# Nanobody design against a Virgibacillus exonuclease domain-containing protein

Target, an exonuclease domain-containing protein from Virgibacillus: MFVSIDFETANEKRSSPCAVGIVIANETDIIDEYYSLIHPLAEFRSMNINIHGITPKQVEDAPTFAELWPKLYQYLSRM

Starting nanobody, numbered sequentially along the chain: QVQLVESGGGLVQAGGSLRLSCAASGFTISKDQVYWYRQAPGKEREWVAAILTPFDLPRYADSVKGRFTISRDNAKNTVYLQMNSLKPEDTAVYYCNVARFYSIRDYESYWGQGTQVTVSA

Structure prediction before any mutation:
């Protein structure tokens, strides 16, 4: 069983997540996957937007990482 | 083929309650992000509430916290907005919006046609 956690960031800082993806798989199948936009509470660099396509407008109403983290932690800990 | 239909709007006196529904067809709401927005005449559309369905995580704009409750019924493939203690400033067309993810970088946004809420003094 494998867990993959990916983030996209608004700028070069690790403190600027703007999306998260979690994939849980075994050797043959995807067991589960979850995605969410994140409000990074930070400025976007155009370089980052060009790479991942996520814009300030798309995340303006998204949860912050602080709002999302307790649920992510709970989900990951059941593994 | 994806369709969202809002219902439950109407005329209500200040202090009253309404429950809005957003019924989905063409897909099952299970891992989607569901938003309620509203737009009053002459104003920009504003966010009201959201639910991250995989985590049952409700979120609210400050102007409606404590008065509005978002919820879902998986059996009916429907998201609800229970609106209590309504005020005249809550008067608007209410829209539901679904963000469906296909990957971390690939999602699509779907909108309903809206339902009118009018709160009289």
């Amino acid at each position: 069983m494998f867990v993959s956690i990916d983030f996209e960031t608004a700028n070069e800082k690790r403190s600027s997540p703007c999306a998260v993806g979690i994939v849980i798989a075994n050797e043959t199948d995807i067991i589960d996957e979850y995605y969410s936009l994140i409000h990074p509470l930070a400025e976007f660099r155009s370089m980052n937007i060009n790479i991942h396509g996520i814009t300030p407008k798309q995340v303006e109403d998204a949860p912050t990482f602080a709002e999302l983290w307790p649920k992510l932690y709970q989900y990951l800990s059941r593994m | 083929q994806v369709q969202l239909v809002e219902s439950g709007g109407g005329l209500v006196q200040a202090g009253g309650s309404l429950r809005l529904s957003c019924a989905a067809s063409g897909f099952t709401i299970s891992k989607d992000q569901v938003y309620w927005y509203r737009q009053a005449p002459g104003k920009e559309r504003e966010w009201v509430a959201a639910i991250l369905t995989p985590f049952d995580l409700p979120r609210y704009a400050d102007s409606v916290k404590g008065r509005f409750t978002i919820s879902r019924d998986n059996a009916k493939n429907t998201v609800y907005l229970q609106m209590n203690s309504l005020k005249p400033e809550d008067t608007a067309v209410y829209y539901c919006n679904v963000a469906r993810f296909y990957s971390i970088r690939d999602y699509e946004s779907y909108w309903g046609q809206g339902t009118q809420v009018t709160v009289s003094a």

All structures and binding outcomes here were computed, and no affinity measurement supports them.

## Trial 1: Q33I + R59Q

Q33I + R59Q made the starting design far less likely to bind, by the model. Binder Q33 had hydrogen-bonded to the backbone of target Y35, which an isoleucine side chain cannot do. In CDR2, R59 had hydrogen-bonded to the backbone of target D61 and A62, lain against P63 and formed a salt bridge with E67. Glutamine is shorter and uncharged. The variant had no reliable pose, and either edit could have been responsible.

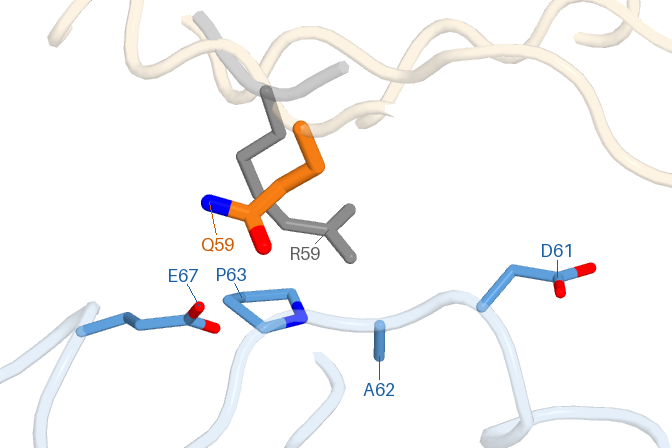
R59Q near target D61, A62, P63 and E67, with the old side chain gray, the new one orange and target residues blue. Each close-up shows one of several predicted models, with close polar atoms joined by dashes; the text counts only contacts that most of the models share.

## Trial 2: F101N + I104S

F101N + I104S brought a large predicted loss. In CDR3, F101 had rested on target Y35, S36 and L37, while I104 fitted against strand residues D6 to E8, A19 to G21 and Y35. Smaller polar side chains probably left these surfaces poorly covered, though the model could not place the variant with confidence.

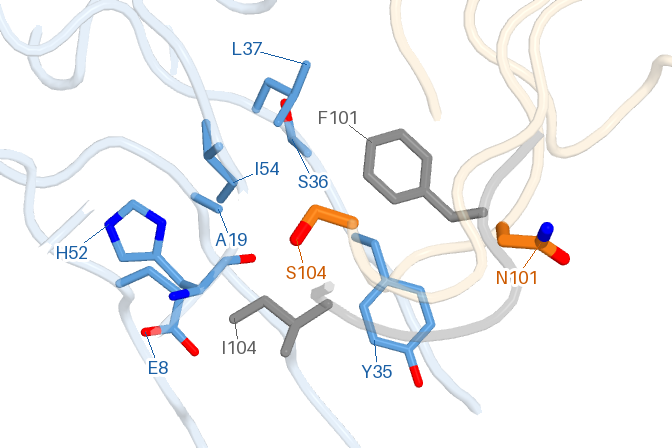
F101N + I104S laid onto the earlier design's pose, near target E8, A19, Y35, S36 and L37.

## Trial 3: L52I + Y107Q

L52I + Y107Q left predicted binding about the same, so the starting design remained the current lead. Isoleucine kept leucine's contact with target P63. Binder Y107 had covered target L37 and hydrogen-bonded to Q58, whereas glutamine only grazed them, suggesting that the tyrosine was dispensable.

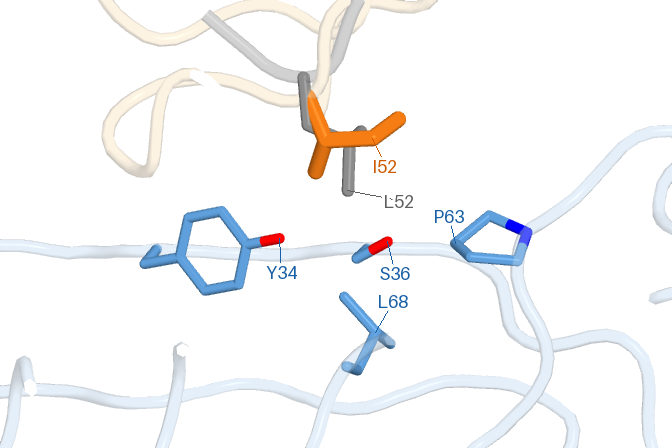
L52I beside target Y34, S36, P63 and L68.

## Trial 4: R59Q + F101L

With R59Q + F101L, the modelled interaction got much weaker, and no dependable pose emerged. Binder position 59 again gave up its charge and reach. Leucine kept position 101 hydrophobic but lacked the flat ring that had covered target Y35 to L37. The pairing left each edit's share unknown.

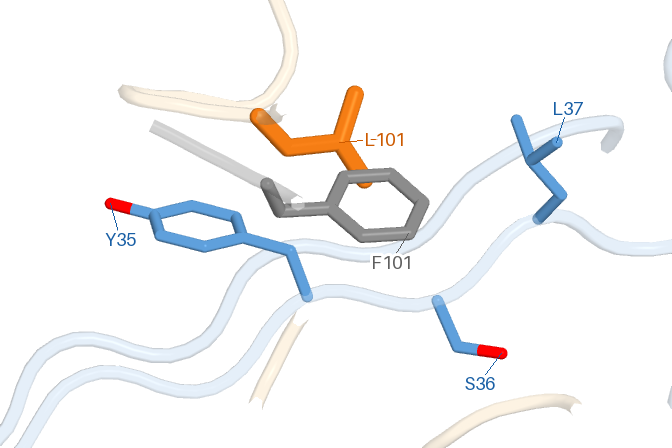
F101L near target Y35, S36 and L37.

## Trial 5: K31Y + F55L

K31Y + F55L was predicted to impair binding severely. In CDR1, K31 had formed a salt bridge with target D32 and a hydrogen bond to the E33 backbone. In CDR2, F55 had nestled among target Y34 and helix residues K71, L72 and Y75. Losing the charge or the ring's fit could have mattered, but the pose was too uncertain to tell.

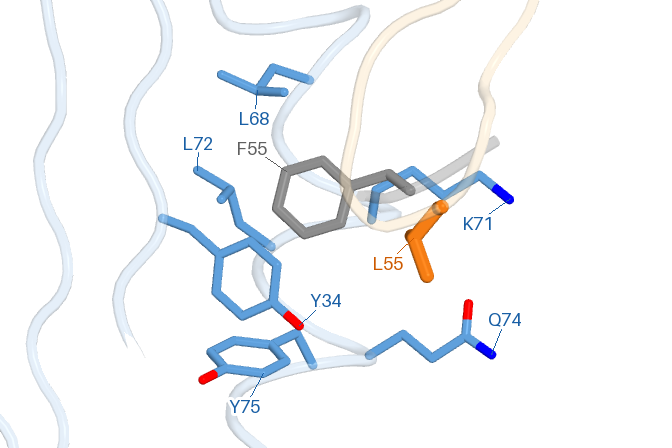
F55L laid onto the earlier design's pose, near target Y34, K71, L72 and Y75.

## Trial 6: L52N + F55I

L52N + F55I produced a predicted gain and became the current lead. Where leucine had touched target P63, N52 hydrogen-bonded to target Y34 and S36, suggesting that a polar group suited this spot. Binder I55 stayed against target Y34, K71 and Y75, and exchanged L72 for L68. The gain belonged to the pair, and came despite binder R59 losing its salt bridge with target E67.

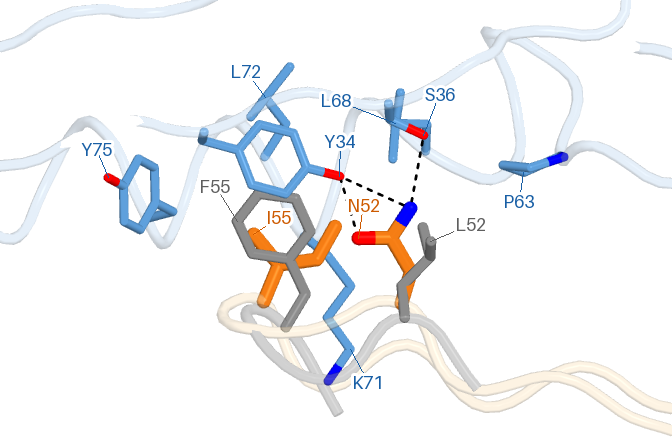
L52N + F55I among target Y34, S36, P63, L68, K71 and Y75.

## Trial 7: N52S + F101D

N52S + F101D was much less likely to bind, by the model, which found no trustworthy pose. Serine may have been too short for the hydrogen bonds of binder N52. Aspartate put a charge where F101 had covered the largely nonpolar surface of target Y35 to L37.

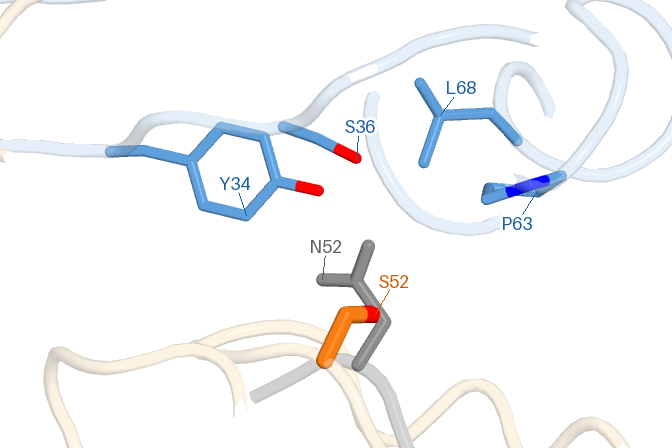
N52S near target Y34, S36, P63 and L68.

## Trial 8: D56T + F101Y

A large predicted loss followed D56T + F101Y, again without a reliable pose. Binder D56 had only brushed target K71, and tyrosine merely added a hydroxyl to the ring at 101. The hydroxyl may have fitted poorly, or D56 may have supported the shape of CDR2. The old contacts did not explain so great a change.

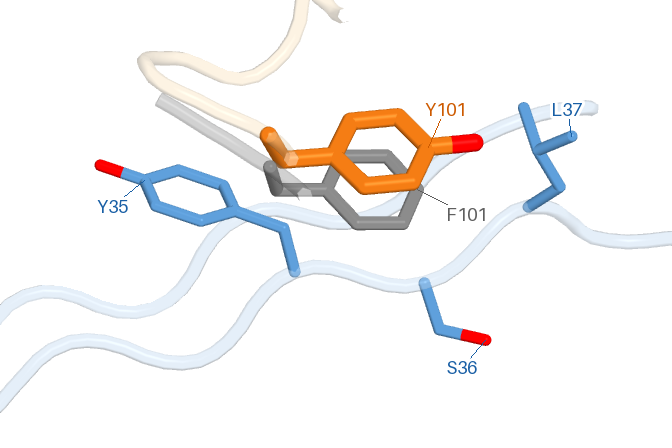
F101Y near target Y35, S36 and L37.

## Trial 9: N52D + I104R

N52D + I104R strengthened the modelled interaction, and both edits were carried forward. Binder D52 kept the hydrogen bond to target Y34 but not S36. R104 retained part of isoleucine's footprint, at target D6, E8, V20 and G21, and added a salt bridge with E8. A long chain with a positive tip plausibly suited this partly acidic patch, although it was not tested alone. The backbone of binder D56 also gained a hydrogen bond to target K71.

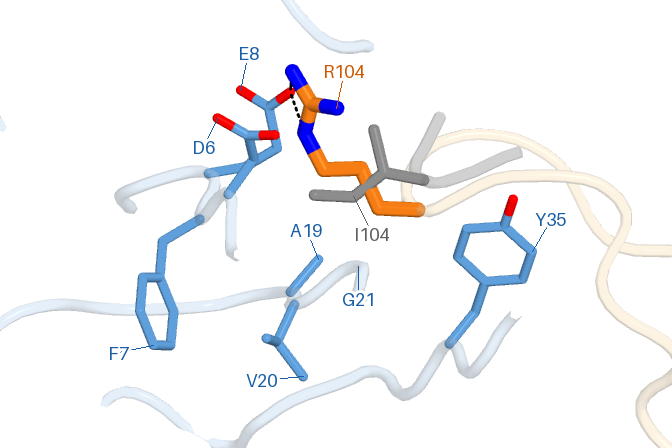
I104R against target D6, E8, V20 and G21.

## Trial 10: R105S + Y107N

R105S + Y107N was predicted to impair binding. Binder R105 had formed a salt bridge with target E8, touched H52 and hydrogen-bonded to the I51 backbone, while Y107 reached L37 and Q58. Neither shorter replacement held a lasting contact, and binder F101 and R104 lost some packing too. Since Y107 had seemed dispensable in trial 3, losing the arginine was the likelier cause.

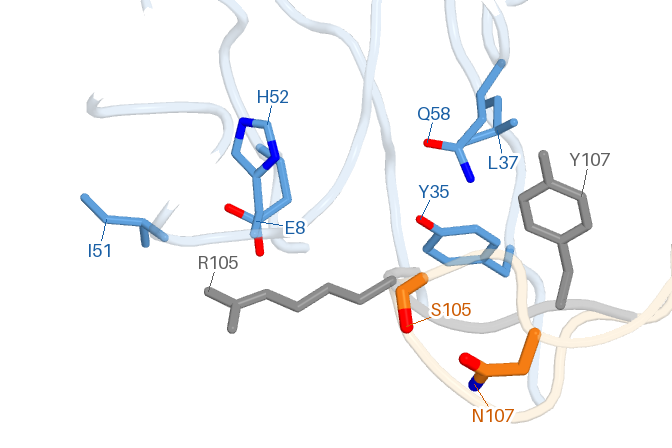
R105S + Y107N near target E8, L37, I51, H52 and Q58.

## Trial 11: P54S + A99K

P54S + A99K made binding more likely, by the model, and gave the new current lead. Serine touched target Y34 as proline had, and binder position 99 in CDR3 had no persistent target contact before or after. The contacts offered no explanation, though loop shape or overall charge may have contributed.

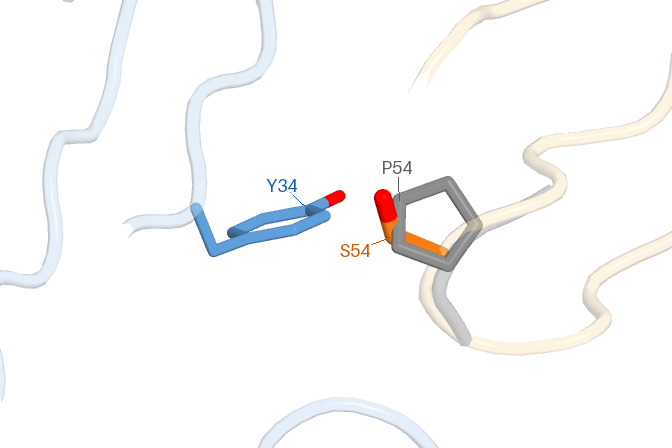
P54S beside target Y34.

## Trial 12: D32S + S54A

Predicted binding held steady with D32S + S54A, and neither edit was kept. Binder position 32 made no lasting target contact in either form. Alanine at 54 still met target Y34, suggesting that the serine hydroxyl mattered little.

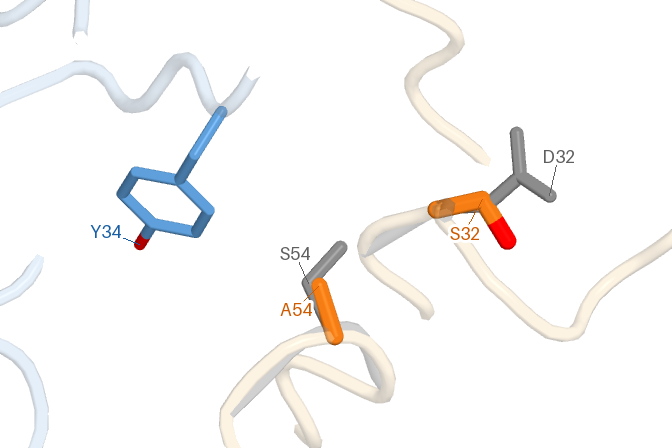
D32S + S54A, shown with target Y34.

## Trial 13: I55F + S103M

I55F + S103M gave a predicted loss. The restored F55 covered the same target residues as isoleucine, plus L68. Binder S103 had only skimmed target Y35, but methionine spread over D6 to E8 and A19 to G21. R104 lost its packing against target E8 and V20, and binder D56 its bond to K71. Methionine may have competed with R104 for the same patch, offsetting the added contacts.

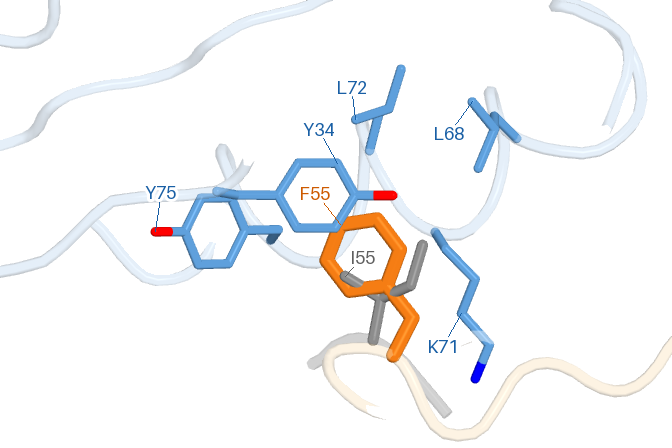
I55F among target Y34, L68, K71, L72 and Y75.

## Trial 14: S103G + R105W

The modelled interaction got weaker with S103G + R105W. Glycine, like serine, scarcely reached target Y35. Tryptophan hydrogen-bonded to target E8 and lay over A19 to G21 and I54, but gave up arginine's salt bridge and its bond to the I51 backbone. Binder R104 gained a salt bridge with target D6 while losing packing at D6, E8 and V20. Crowding, lost charge or a looser loop could each have played a part.

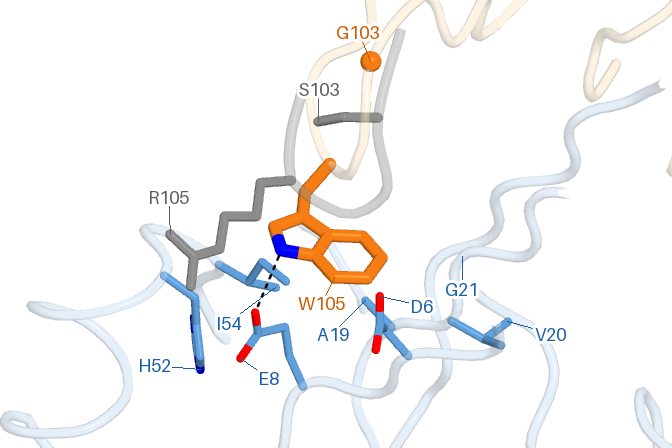
S103G + R105W near target D6, E8, A19, V20, G21 and I54.

## Trial 15: L57S + Y107R

L57S + Y107R brought neither a predicted gain nor a loss, and the current lead stayed. Binder S57 kept leucine's contact with target K71 but not L68, and R107 kept tyrosine's contact with L37 but not its bond to Q58. Binder D56 lost its bond to K71, perhaps balanced by new packing of R104 against target F7 and R105 against I51.

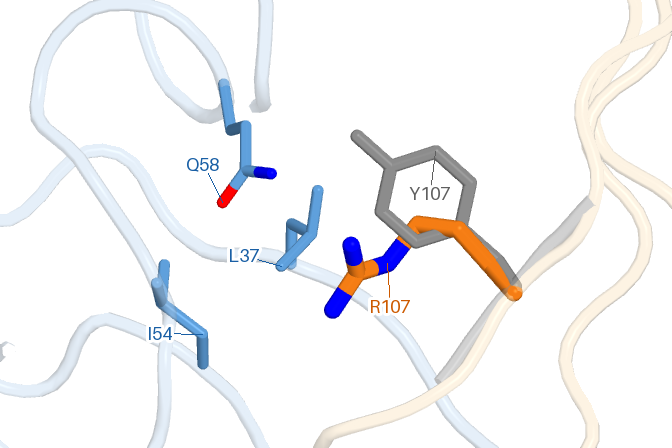
Y107R near target L37, I54 and Q58.

## Trial 16: L57V + R59Y

L57V + R59Y was less likely to bind, by the model. Valine lost leucine's contact with target L68. Tyrosine still touched target P63 but lost arginine's contact with A62 and its hydrogen bond to the D61 backbone. Binder I55 and D56 also lost their hold on target K71. Because shortening position 57 had been tolerated in trial 15, R59Y was the stronger suspect.

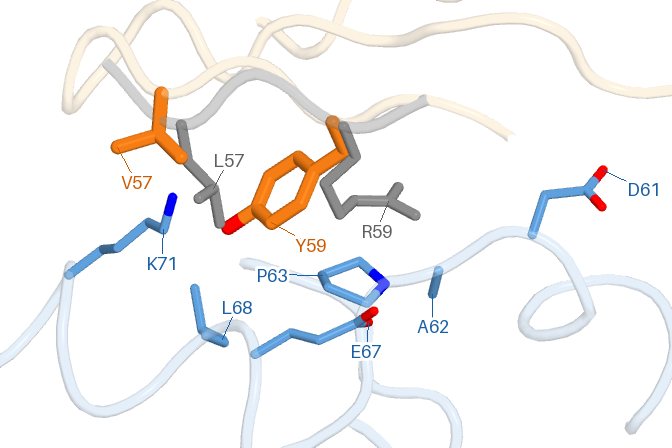
L57V + R59Y near target D61, A62, P63, L68 and K71.

## Trial 17: I55D + Y102R

I55D + Y102R weakened predicted binding. Aspartate formed a salt bridge with target K71 but abandoned isoleucine's packing among Y34, K71, L72 and Y75, and neighbouring binder D56 and L57 lost contacts as well. Position 102 in CDR3 only grazed target Y35 in either form. The salt bridge probably could not repay the lost hydrophobic contact.

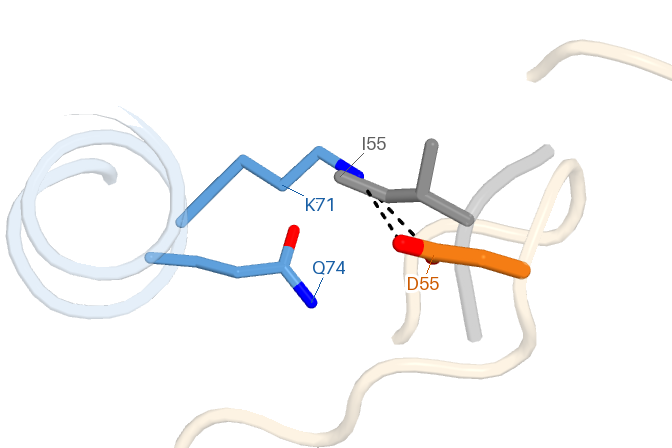
I55D near target K71 and Q74, with the old binder laid onto the new pose.

## The final design

The best design came from trial 11 and differed from the start by L52D + P54S + F55I + A99K + I104R. By the model, it was far more likely to bind than the starting nanobody, and its interface was confidently predicted.

Final sequence: QVQLVESGGGLVQAGGSLRLSCAASGFTISKDQVYWYRQAPGKEREWVAAIDTSIDLPRYADSVKGRFTISRDNAKNTVYLQMNSLKPEDTAVYYCNVKRFYSRRDYESYWGQGTQVTVSA

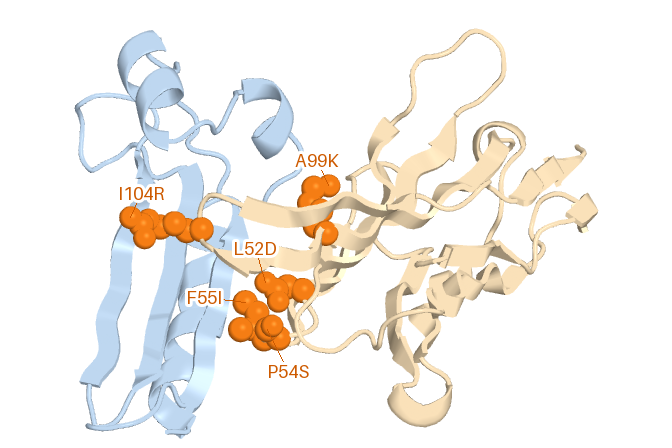
The final complex, with the target pale blue, the binder pale orange and side chains that differ from the start as orange spheres.

## What the target wanted from a binder

With edits always made in pairs, preferences at single positions remained inferences. In CDR3, the predictions favored arginines at 104 and 105 facing target E8, and phenylalanine at 101 over target Y35 to L37. Every variant that replaced F101 suffered a large predicted loss.

In CDR2, they favored aspartate or asparagine at 52 to hydrogen-bond with target Y34, isoleucine at 55 against the helix bearing K71 and Y75, and arginine at 59 to reach the D61 backbone. Serine and alanine served about equally at 54. In CDR1, K31 and Q33 supplied polar links to target D32 and the Y35 backbone. Binder Y35, Y37 and W47 surrounded target D61 but were never varied.

Binder positions 32 and 107 appeared tolerant, and K99 was kept without a clear role. The predictions weighed against bulky side chains at 103 or 105 that intruded on R104's patch, against removing the positive side chains at 31, 59 or 105, and against trading hydrophobic contact at 55 for a salt bridge.